Client: The target is putative nuclease p44 from Actinomycetes: MAEIRENPIERHLLTQCRAHGFLCLKFISPARGGIPDRIVVTSGTHGTVFVEVKRPGEEPDPRQRATHAKMRRFGAEVYVVNSYTAVEHLMQYLSGASNAAQTKQSA

The starting antibody Fv is: VH: QVQLVQSGAEVKKPGSSVKVSCKASGGIFGLYYIHWVRQAPGQGLEWIGRIDGDNGKTNYNQKFKGRATITADKSTSTAYMELSSLRSEDTAVYYCARDDTVTYAGMLYWGQGTLVTVSS VL: QIQLTQSPSSLSASVGDRVTITCSASSSLGLIYWYQQKPGKAPKAWIYYTDSLASGVPSRFSGSGSGTDYTLTISSLQPEDFATYYCQQSYSYPYTFGGGTKVEIK

Predicted starting complex, target first:
């Protein structure tokens, strides 16, 4: 199996964060699995958010999804990016006011 | 404002096909999965499959693979589900539902449903 | 495929009662989803990520569980809670729903 050393989605995230004035840091938690692998520090109302970066078209696995849900319950903003479109949308979203709920609910 | 609007009710003969549409407004279509779920009269919910609005990749419940075809037109933000070789047991309300590829919060938004009746 | 078994299949309770609905999975899951459906209507997202209430869901509803066992609880049943509740898993394909629990008010 050919080894893919670089994830184009992660590279795009880094580039786009730089263009928008955001600091994108690698995050590793040896004590707990399923934690997102990036922290994006913004200067806006969103503050610091967690980003799970997947390869193109990949989904977070069930363990990651459960951990993300727990983090969100404690007030963290957690996002998954697996396409250039998702990265670009996230950048526009983080550059705006903190209204993270507009895509979550209509009941 | 998120809204999923489905095509109208259909009456079909056994052996024919039906194609149901689902127009998803509100948001960027490429960020969503569109799921198809059916409910036979008096019965529970049954997942048919889904389509990724960004790249068009599909996942099917194997029960329907070979008969169900899920497609999407990104330019009109519309998903379609076609079910072929219809039988009377395919009589059901067919729903589309939107899931988010960024949060995975589940099927938060549902269409109104499309009744498909298969009878001779 | 993962089977979700809801219990009970139906129940009848009085206004103000505490109601608990269970959903048991045939193999371990990471989280579960719940939907409310009233007769003649599309399902509504009710609880996601096991324990997060969808927008507009009253605080008398709660969800919990892990592994194979999950619950939806109504702390004080109200007349508008008459509906069928379905659990759903997205752990593996095909996605599956529980058989539903019909809640009736005495």
């Amino acid at each position: 199996m050919a080894e893919i050393r670089e994830n184009p989605i992660e590279r795009h995230l880094l580039t786009q964060c730089r263009a928008h004035g955001f600091l994108c840091l690698k995050f590793i938690s040896p004590a707990r699995g399923g934690i997102p692998d990036r922290i994006v520090v913004t200067s806006g109302t969103h503050g610091t958010v967690f980003v799970e970066v997947k390869r193109p078209g990949e989904e977070p696995d069930p363990r990651q999804r459960a951990t993300h849900a727990k983090m969100r319950r404690f007030g963290a903003e957690v996002y998954v990016v697996n396409s250039y479109t998702a990265v670009e949308h996230l950048m526009q979203y983080l550059s705006g006011a903190s209204n993270a709920a507009q895509t979550k609910q209509s009941a | 404002q998120v809204q999923l609007v489905q095509s109208g009710a259909e009456v079909k003969k056994p052996g024919s096909s039906v194609k149901v549409s689902c127009k998803a407004s509100g948001g960027i279509f490429g960020l969503y999965y569109i799921h198809w779920v059916r409910q036979a009269p008096g019965q529970g919910l049954e997942w048919i499959g889904r389509i990724d609005g960004d790249n068009g990749k599909t996942n099917y419940n194997q029960k329907f693979k070979g008969r169900a075809t899920i497609t999407a037109d990104k330019s009109t933000s519309t998903a379609y589900m076609e079910l072929s070789s219809l039988r009377s047991e395919d009589t059901a309300v067919y729903y589309c539902a939107r899931d988010d590829t960024v949060t995975y919060a589940g099927m938060l938004y549902w269409g109104q449903g499309t009744l498909v009746t298969v009878s001779s | 495929q993962i089977q979700l078994t809801q219990s009970p299949s139906s129940l009848s309770a009085s206004v103000g009662d505490r109601v608990t609905i269970t959903c048991s999975a045939s193999s371990s899951l990471g989280l579960i989803y719940w939907y409310q459906q009233k007769p003649g209507k599309a399902p509504k997202a009710w609880i996601y990520y096991t324990d997060s209430l969808a927008s507009g869901v009253p605080s008398r509803f709660s969800g919990s569980g892990s592994g194979t066992d999950y619950t939806l609880t109504i702390s004080s049943l109200q007349p508008e809670d008459f509906a069928t509740y379905y659990c759903q898993q997205s752990y593996s394909y095909p996605y599956t729903f529980g058989g539903g629990t019909k809640v009736e008010i005495k």

Consultant: All structures and binding effects discussed here are computed predictions, not laboratory measurements.

Client: I number each chain sequentially, marking the antibody's heavy and light chains H: and L: and leaving target residues unprefixed. Where does the variant with L:Y49M and L:D51I land relative to the start?

Consultant: Below it, in the predictions. In CDR-L2, L:Tyr49 lies against Ala69 and Arg72 and hydrogen-bonds to the latter, while L:Asp51 forms a salt bridge with Arg73. Methionine and isoleucine probably suit this basic stretch of helix less well, but the variant has no reliable pose, and neither replacement can be blamed alone. The start remains the running best.

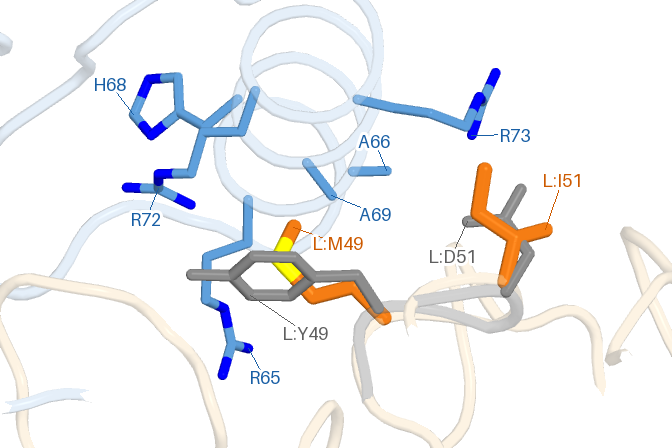
L:Y49M and L:D51I are laid onto the earlier pose, with old side chains gray, new ones orange, and target residues including Ala69, Arg72 and Arg73 blue. Each close-up shows one of several predicted models, with close polar atoms joined by dashes; the discussion ignores those that don't recur across predictions.

Client: What happens to affinity when H:L108V is introduced?

Consultant: Predicted affinity falls, so the leucine stays. H:Leu108, in CDR-H3, only grazes Gln105 and Ser106, and the valine variant cannot be placed with confidence. A shorter, beta-branched side chain might support the loop differently, but such faint contacts do not explain the loss.

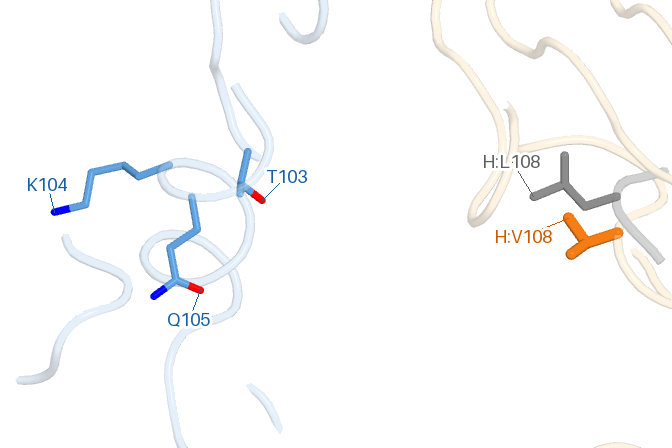
H:L108V is shown with the target's Thr103, Lys104 and Gln105.

Client: Is L:L31Y affinity-enhancing, affinity-reducing or neutral?

Consultant: Affinity-enhancing, as modelled. L:Leu31 in CDR-L1 rests on Arg65 and Ala66, and tyrosine keeps both while reaching Ala69. The ring may fit this helix better than leucine does, although L:Ser90 loses one of its hydrogen bonds to Arg65. This variant becomes the running best.

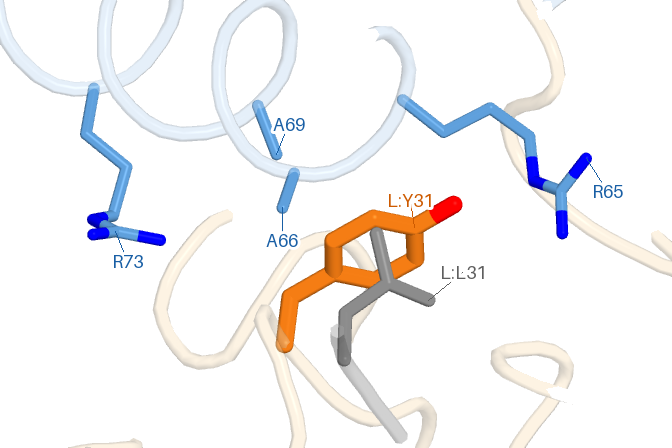
L:L31Y is shown with the target's Arg65, Ala66, Ala69 and Arg73.

Client: True or false: the variant with H:V102L and L:Y93K binds about as well as the running best?

Consultant: False; it is predicted to bind better. In CDR-H3, H:Leu102 retains the valine's backbone-to-backbone hydrogen bond with Val80, but its side chain sits against Ala86 and His89 instead of Tyr79. In CDR-L3, L:Lys93 turns the tyrosine's hydrogen bond with Glu59 into a salt bridge. Elsewhere, L:Tyr48 meets Ala107. The longer hydrophobic reach, the charge pairing or both could be responsible, and both replacements are carried forward.

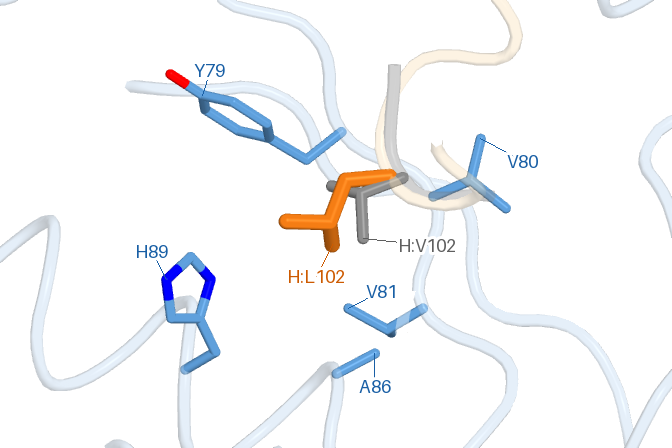
H:V102L is shown with the target's Tyr79, Val80, Ala86 and His89.

Client: What would you expect L:S90F to do to binding strength, if anything?

Consultant: Probably nothing; it is predicted to match the running best. L:Ser90 in CDR-L3 hydrogen-bonds to Arg65 through its backbone, whereas phenylalanine only brushes that residue. L:Tyr49 also lets go of Arg72, while H:Tyr33 meets Glu59 and H:Asp54 gains a hydrogen bond to Thr85. These changes may cancel out, and the serine stays.

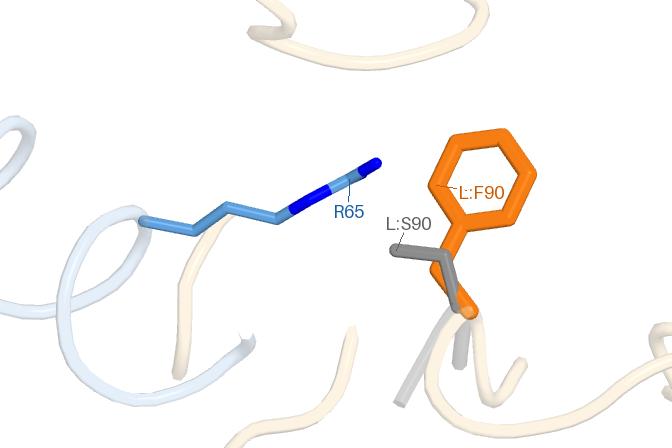
L:S90F is shown with the target's Arg65.

Client: Where does the variant with H:T103S and L:Y49F land relative to the running best?

Consultant: Below it, by prediction. H:Ser103 in CDR-H3 preserves the threonine's backbone hydrogen bond to Arg72. L:Phe49 stays on Ala69 but loses both the packing and the hydrogen bond that tyrosine has with Arg72. The missing hydroxyl is a plausible cause in this setting, but serine also lacks a methyl group that may steady its loop. The effects cannot be separated here, and neither replacement is kept.

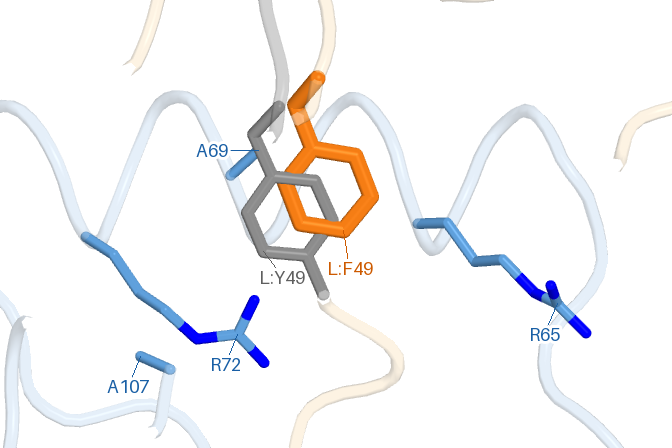
L:Y49F is shown with the target's Arg65, Ala69, Arg72 and Ala107.

Client: What happens to affinity with H:T101E?

Consultant: Computed affinity falls sharply. Threonine and glutamate alike make only glancing contact with Val80 from this CDR-H3 position, but the pose shifts. H:Leu31 leaves Thr85 and Ala86, and L:Tyr31 leaves Ala66. New contacts of H:Asp54 with Thr85, H:Leu102 with Leu90 and H:Thr103 with Arg72 apparently do not compensate. A longer, charged side chain may be hard to accommodate here, and the threonine stays.

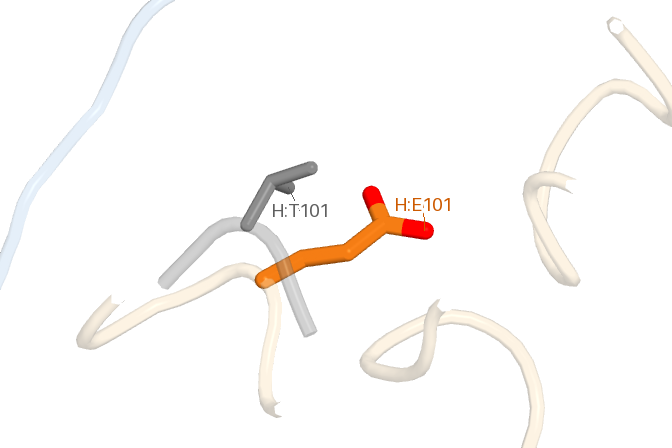
H:T101E is shown with no target residue near enough to be drawn.

Client: How would you classify H:T103R: enhancing, reducing or neutral?

Consultant: Neutral for predicted affinity. Arginine keeps the backbone hydrogen bond to Arg72 and adds packing against Tyr79, while L:Tyr48 loses Ala107. That bond survives with threonine, serine and arginine, as is reasonable for a main-chain interaction. The running best retains H:Thr103.

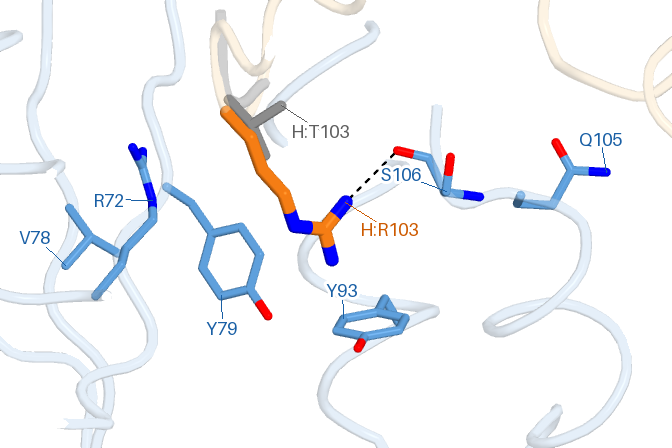
H:T103R is shown with target residues including Arg72, Val78 and Tyr79.

Client: Suppose I claim that the L:G30Y variant and the running best bind about equally. True or false?

Consultant: False; the variant is predicted to bind far better. L:Gly30 in CDR-L1 scarcely reaches Ala66, whereas tyrosine lies against Pro62, Arg63 and Ala66. Proline, alanine and the aliphatic part of arginine offer good surfaces for an aromatic ring, and covering them likely drives the gain.

The surroundings adjust too. L:Tyr31 gains Pro62, L:Tyr48 gains Ser106, and L:Tyr49 gives up Arg72, hydrogen bond included, while picking up Arg65. L:Ser90 loses its backbone hydrogen bond to Arg65. This is the new running best.

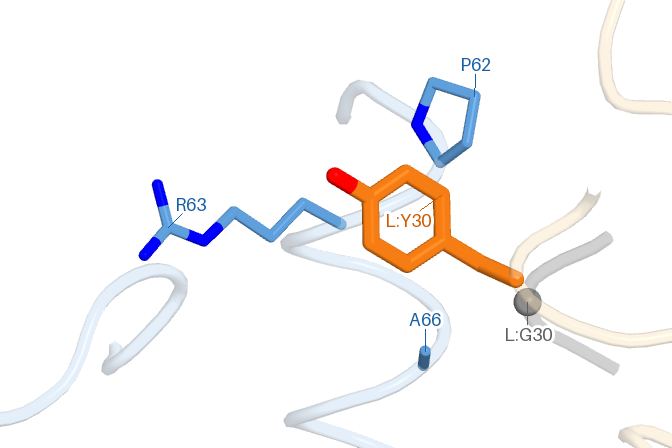
L:G30Y is shown with the target's Pro62, Arg63 and Ala66.

Client: What would you expect H:A105L to do to binding?

Consultant: Probably strengthen it, going by the predictions, so it is carried forward. H:Ala105 in CDR-H3 has no consistent contact with the target, and leucine only just reaches Arg72, while L:Tyr48 loses Ser106. The contacts do not account for the gain, though the larger side chain might help the loop hold its shape.

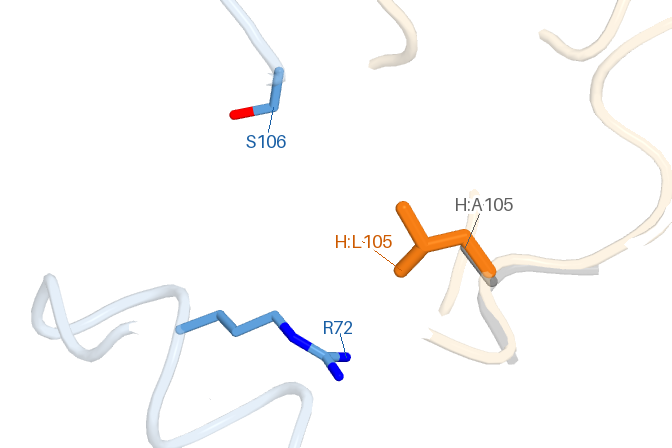
H:A105L is shown with the target's Arg72 and Ser106.

Client: Where does H:R98L land relative to the running best?

Consultant: Below it, as computed. H:Arg98, at the base of CDR-H3, lightly touches Ala101 and Gln102. Leucine makes no lasting contact, although H:Asp54 gains a hydrogen bond to Thr85. An arginine here often braces CDR-H3 in antibodies, so the cost may arise within the binder. The arginine stays.

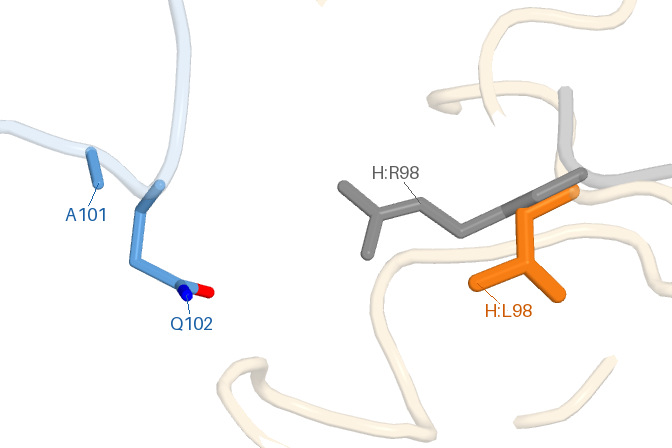
H:R98L is shown with the target's Ala101 and Gln102.

Client: What happens to affinity when L:Y31D is introduced?

Consultant: Predicted affinity holds steady. L:Tyr31 covers Pro62, Arg65 and Ala66, while aspartate merely skims Pro62 and Ala66. In return, L:Ser90 recovers its backbone hydrogen bond to Arg65, and L:Tyr48 forms one to the backbone of Ala107. These bonds, and perhaps a negative charge near a basic helix, may offset the lost packing. The tyrosine stays, but its ring appears dispensable in this design.

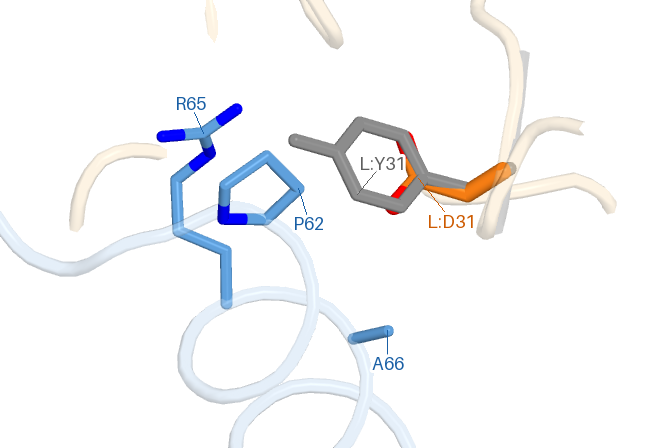
L:Y31D is shown with the target's Pro62, Arg65 and Ala66.

Client: Does L:Y30G count as affinity-enhancing, affinity-reducing or neutral?

Consultant: Affinity-reducing, in the model. Returning to glycine removes the packing against Pro62, Arg63 and Ala66, and neighbouring L:Tyr31 loses Ala66 as well. H:Tyr33 gains contact with Glu59, apparently too little to compensate. This supports the idea that covering that patch matters, and L:Tyr30 is retained.

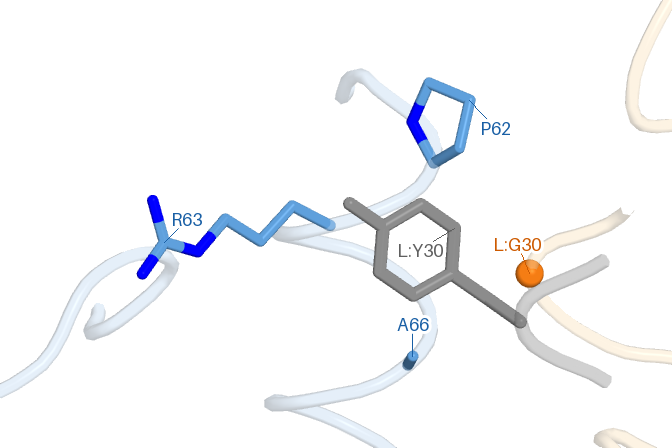
L:Y30G is shown with the target's Pro62, Arg63 and Ala66.

Client: True or false: the variant with H:R98M and L:Y31Q binds about as well as the running best?

Consultant: False; it is predicted to bind far worse. H:Met98 lacks the arginine's faint contacts with Ala101 and Gln102. L:Gln31 only grazes Pro62, Arg65 and Ala66, where tyrosine sits snugly, though L:Ser90 regains its backbone hydrogen bond to Arg65. Losing H:Arg98 is also costly with leucine, and glutamine offers neither tyrosine's ring nor aspartate's charge, so both replacements may contribute. Their shares are unknown, and neither is kept.

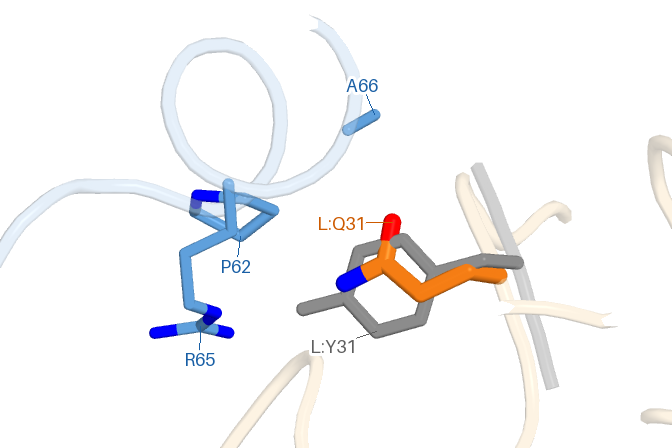
L:Y31Q is shown with the target's Pro62, Arg65 and Ala66.

Client: What, if anything, would you expect H:G26L to do to binding?

Consultant: Probably weaken it, according to the predictions. Neither residue engages the target consistently from this CDR-H1 position, so the contacts give no explanation. Glycine can adopt backbone angles that are unfavorable for leucine, which may matter at the start of the loop. The glycine stays.

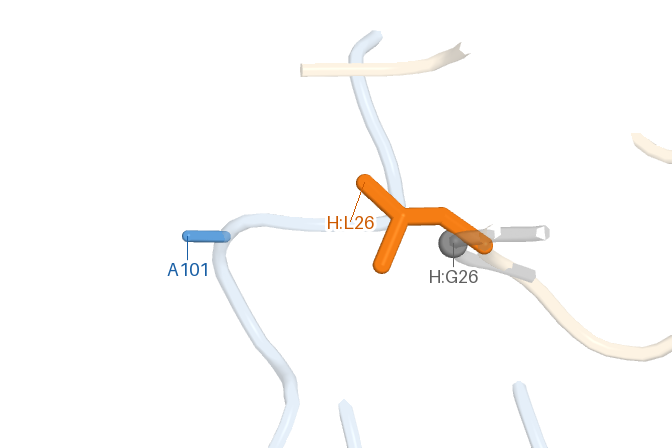
H:G26L is shown with the target's Ala101.

Client: Where does L:Y49F alone land relative to the running best?

Consultant: On par, as predicted. Both rings rest on Arg65 and Ala69. Elsewhere, H:Asp100 meets Gln102, and L:Tyr48 gains contact with Ser106 and a hydrogen bond to the backbone of Ala107. In this running best, L:Tyr49 no longer bonds to Arg72, so its hydroxyl probably has little to contribute. That does not settle the earlier pairing with H:T103S, where there is such a bond to lose. The tyrosine stays.

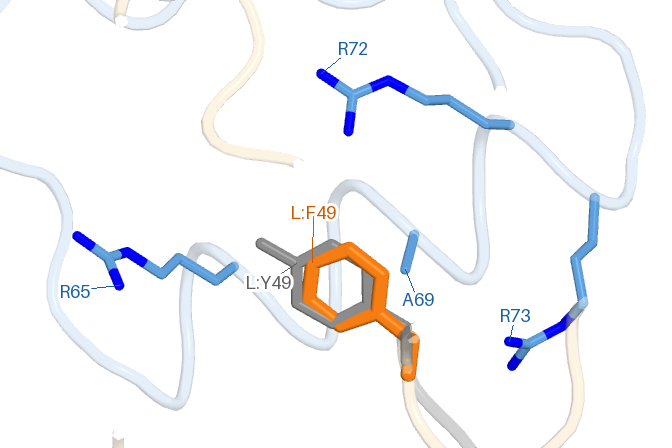
L:Y49F is shown with the target's Arg65, Ala69, Arg72 and Arg73.

Client: Which design is best overall?

Consultant: The one carrying H:V102L, H:A105L, L:G30Y, L:L31Y and L:Y93K. It is predicted to bind far better than the start, and its interface is modelled with confidence. Its sequence is: VH: QVQLVQSGAEVKKPGSSVKVSCKASGGIFGLYYIHWVRQAPGQGLEWIGRIDGDNGKTNYNQKFKGRATITADKSTSTAYMELSSLRSEDTAVYYCARDDTLTYLGMLYWGQGTLVTVSS VL: QIQLTQSPSSLSASVGDRVTITCSASSSLYYIYWYQQKPGKAPKAWIYYTDSLASGVPSRFSGSGSGTDYTLTISSLQPEDFATYYCQQSYSKPYTFGGGTKVEIK

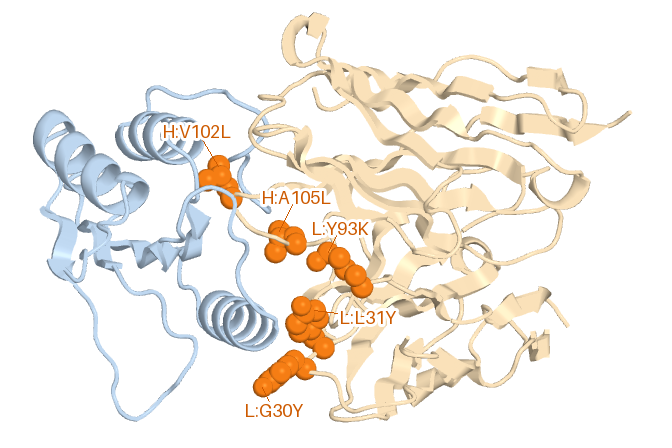
The whole final complex is shown with the target pale blue, the binder pale orange, and side chains that differ from the start as orange spheres.

Client: What does this target want from a binder?

Consultant: The predictions favor light-chain coverage of the helical surface from Pro62 to Ala69. The clearest case is the aromatic ring of L:Tyr30, which helps when added and hurts when removed. L:Tyr31, L:Tyr49 and L:Tyr91 extend that coverage, although in the best design aspartate does about as well as L:Tyr31, and phenylalanine about as well as L:Tyr49. Complementary charges flank this surface, with L:Asp51 facing Arg73, and H:Arg50 and L:Lys93 facing Glu59.

On the heavy chain, the favored design sets hydrophobic H:Ile28, H:Leu31 and H:Leu102 against the helix bearing Ala86 and His89, though H:Leu102 is assessed only together with L:Lys93. The backbones of H:Leu102 and H:Thr103 hydrogen-bond to Val80 and Arg72, respectively. H:Tyr104 nestles among Glu59, Pro60, Arg65 and Val80 and hydrogen-bonds to Asn82.

The predictions also favor H:Gly26, H:Arg98, H:Thr101, H:Leu105 and H:Leu108 over the alternatives tried, despite little or no target contact, possibly because they shape the loops. They argue against glutamate in place of H:Thr101, against making L:Tyr49 and L:Asp51 nonpolar together, and against assuming that a residue with little contact is free to change.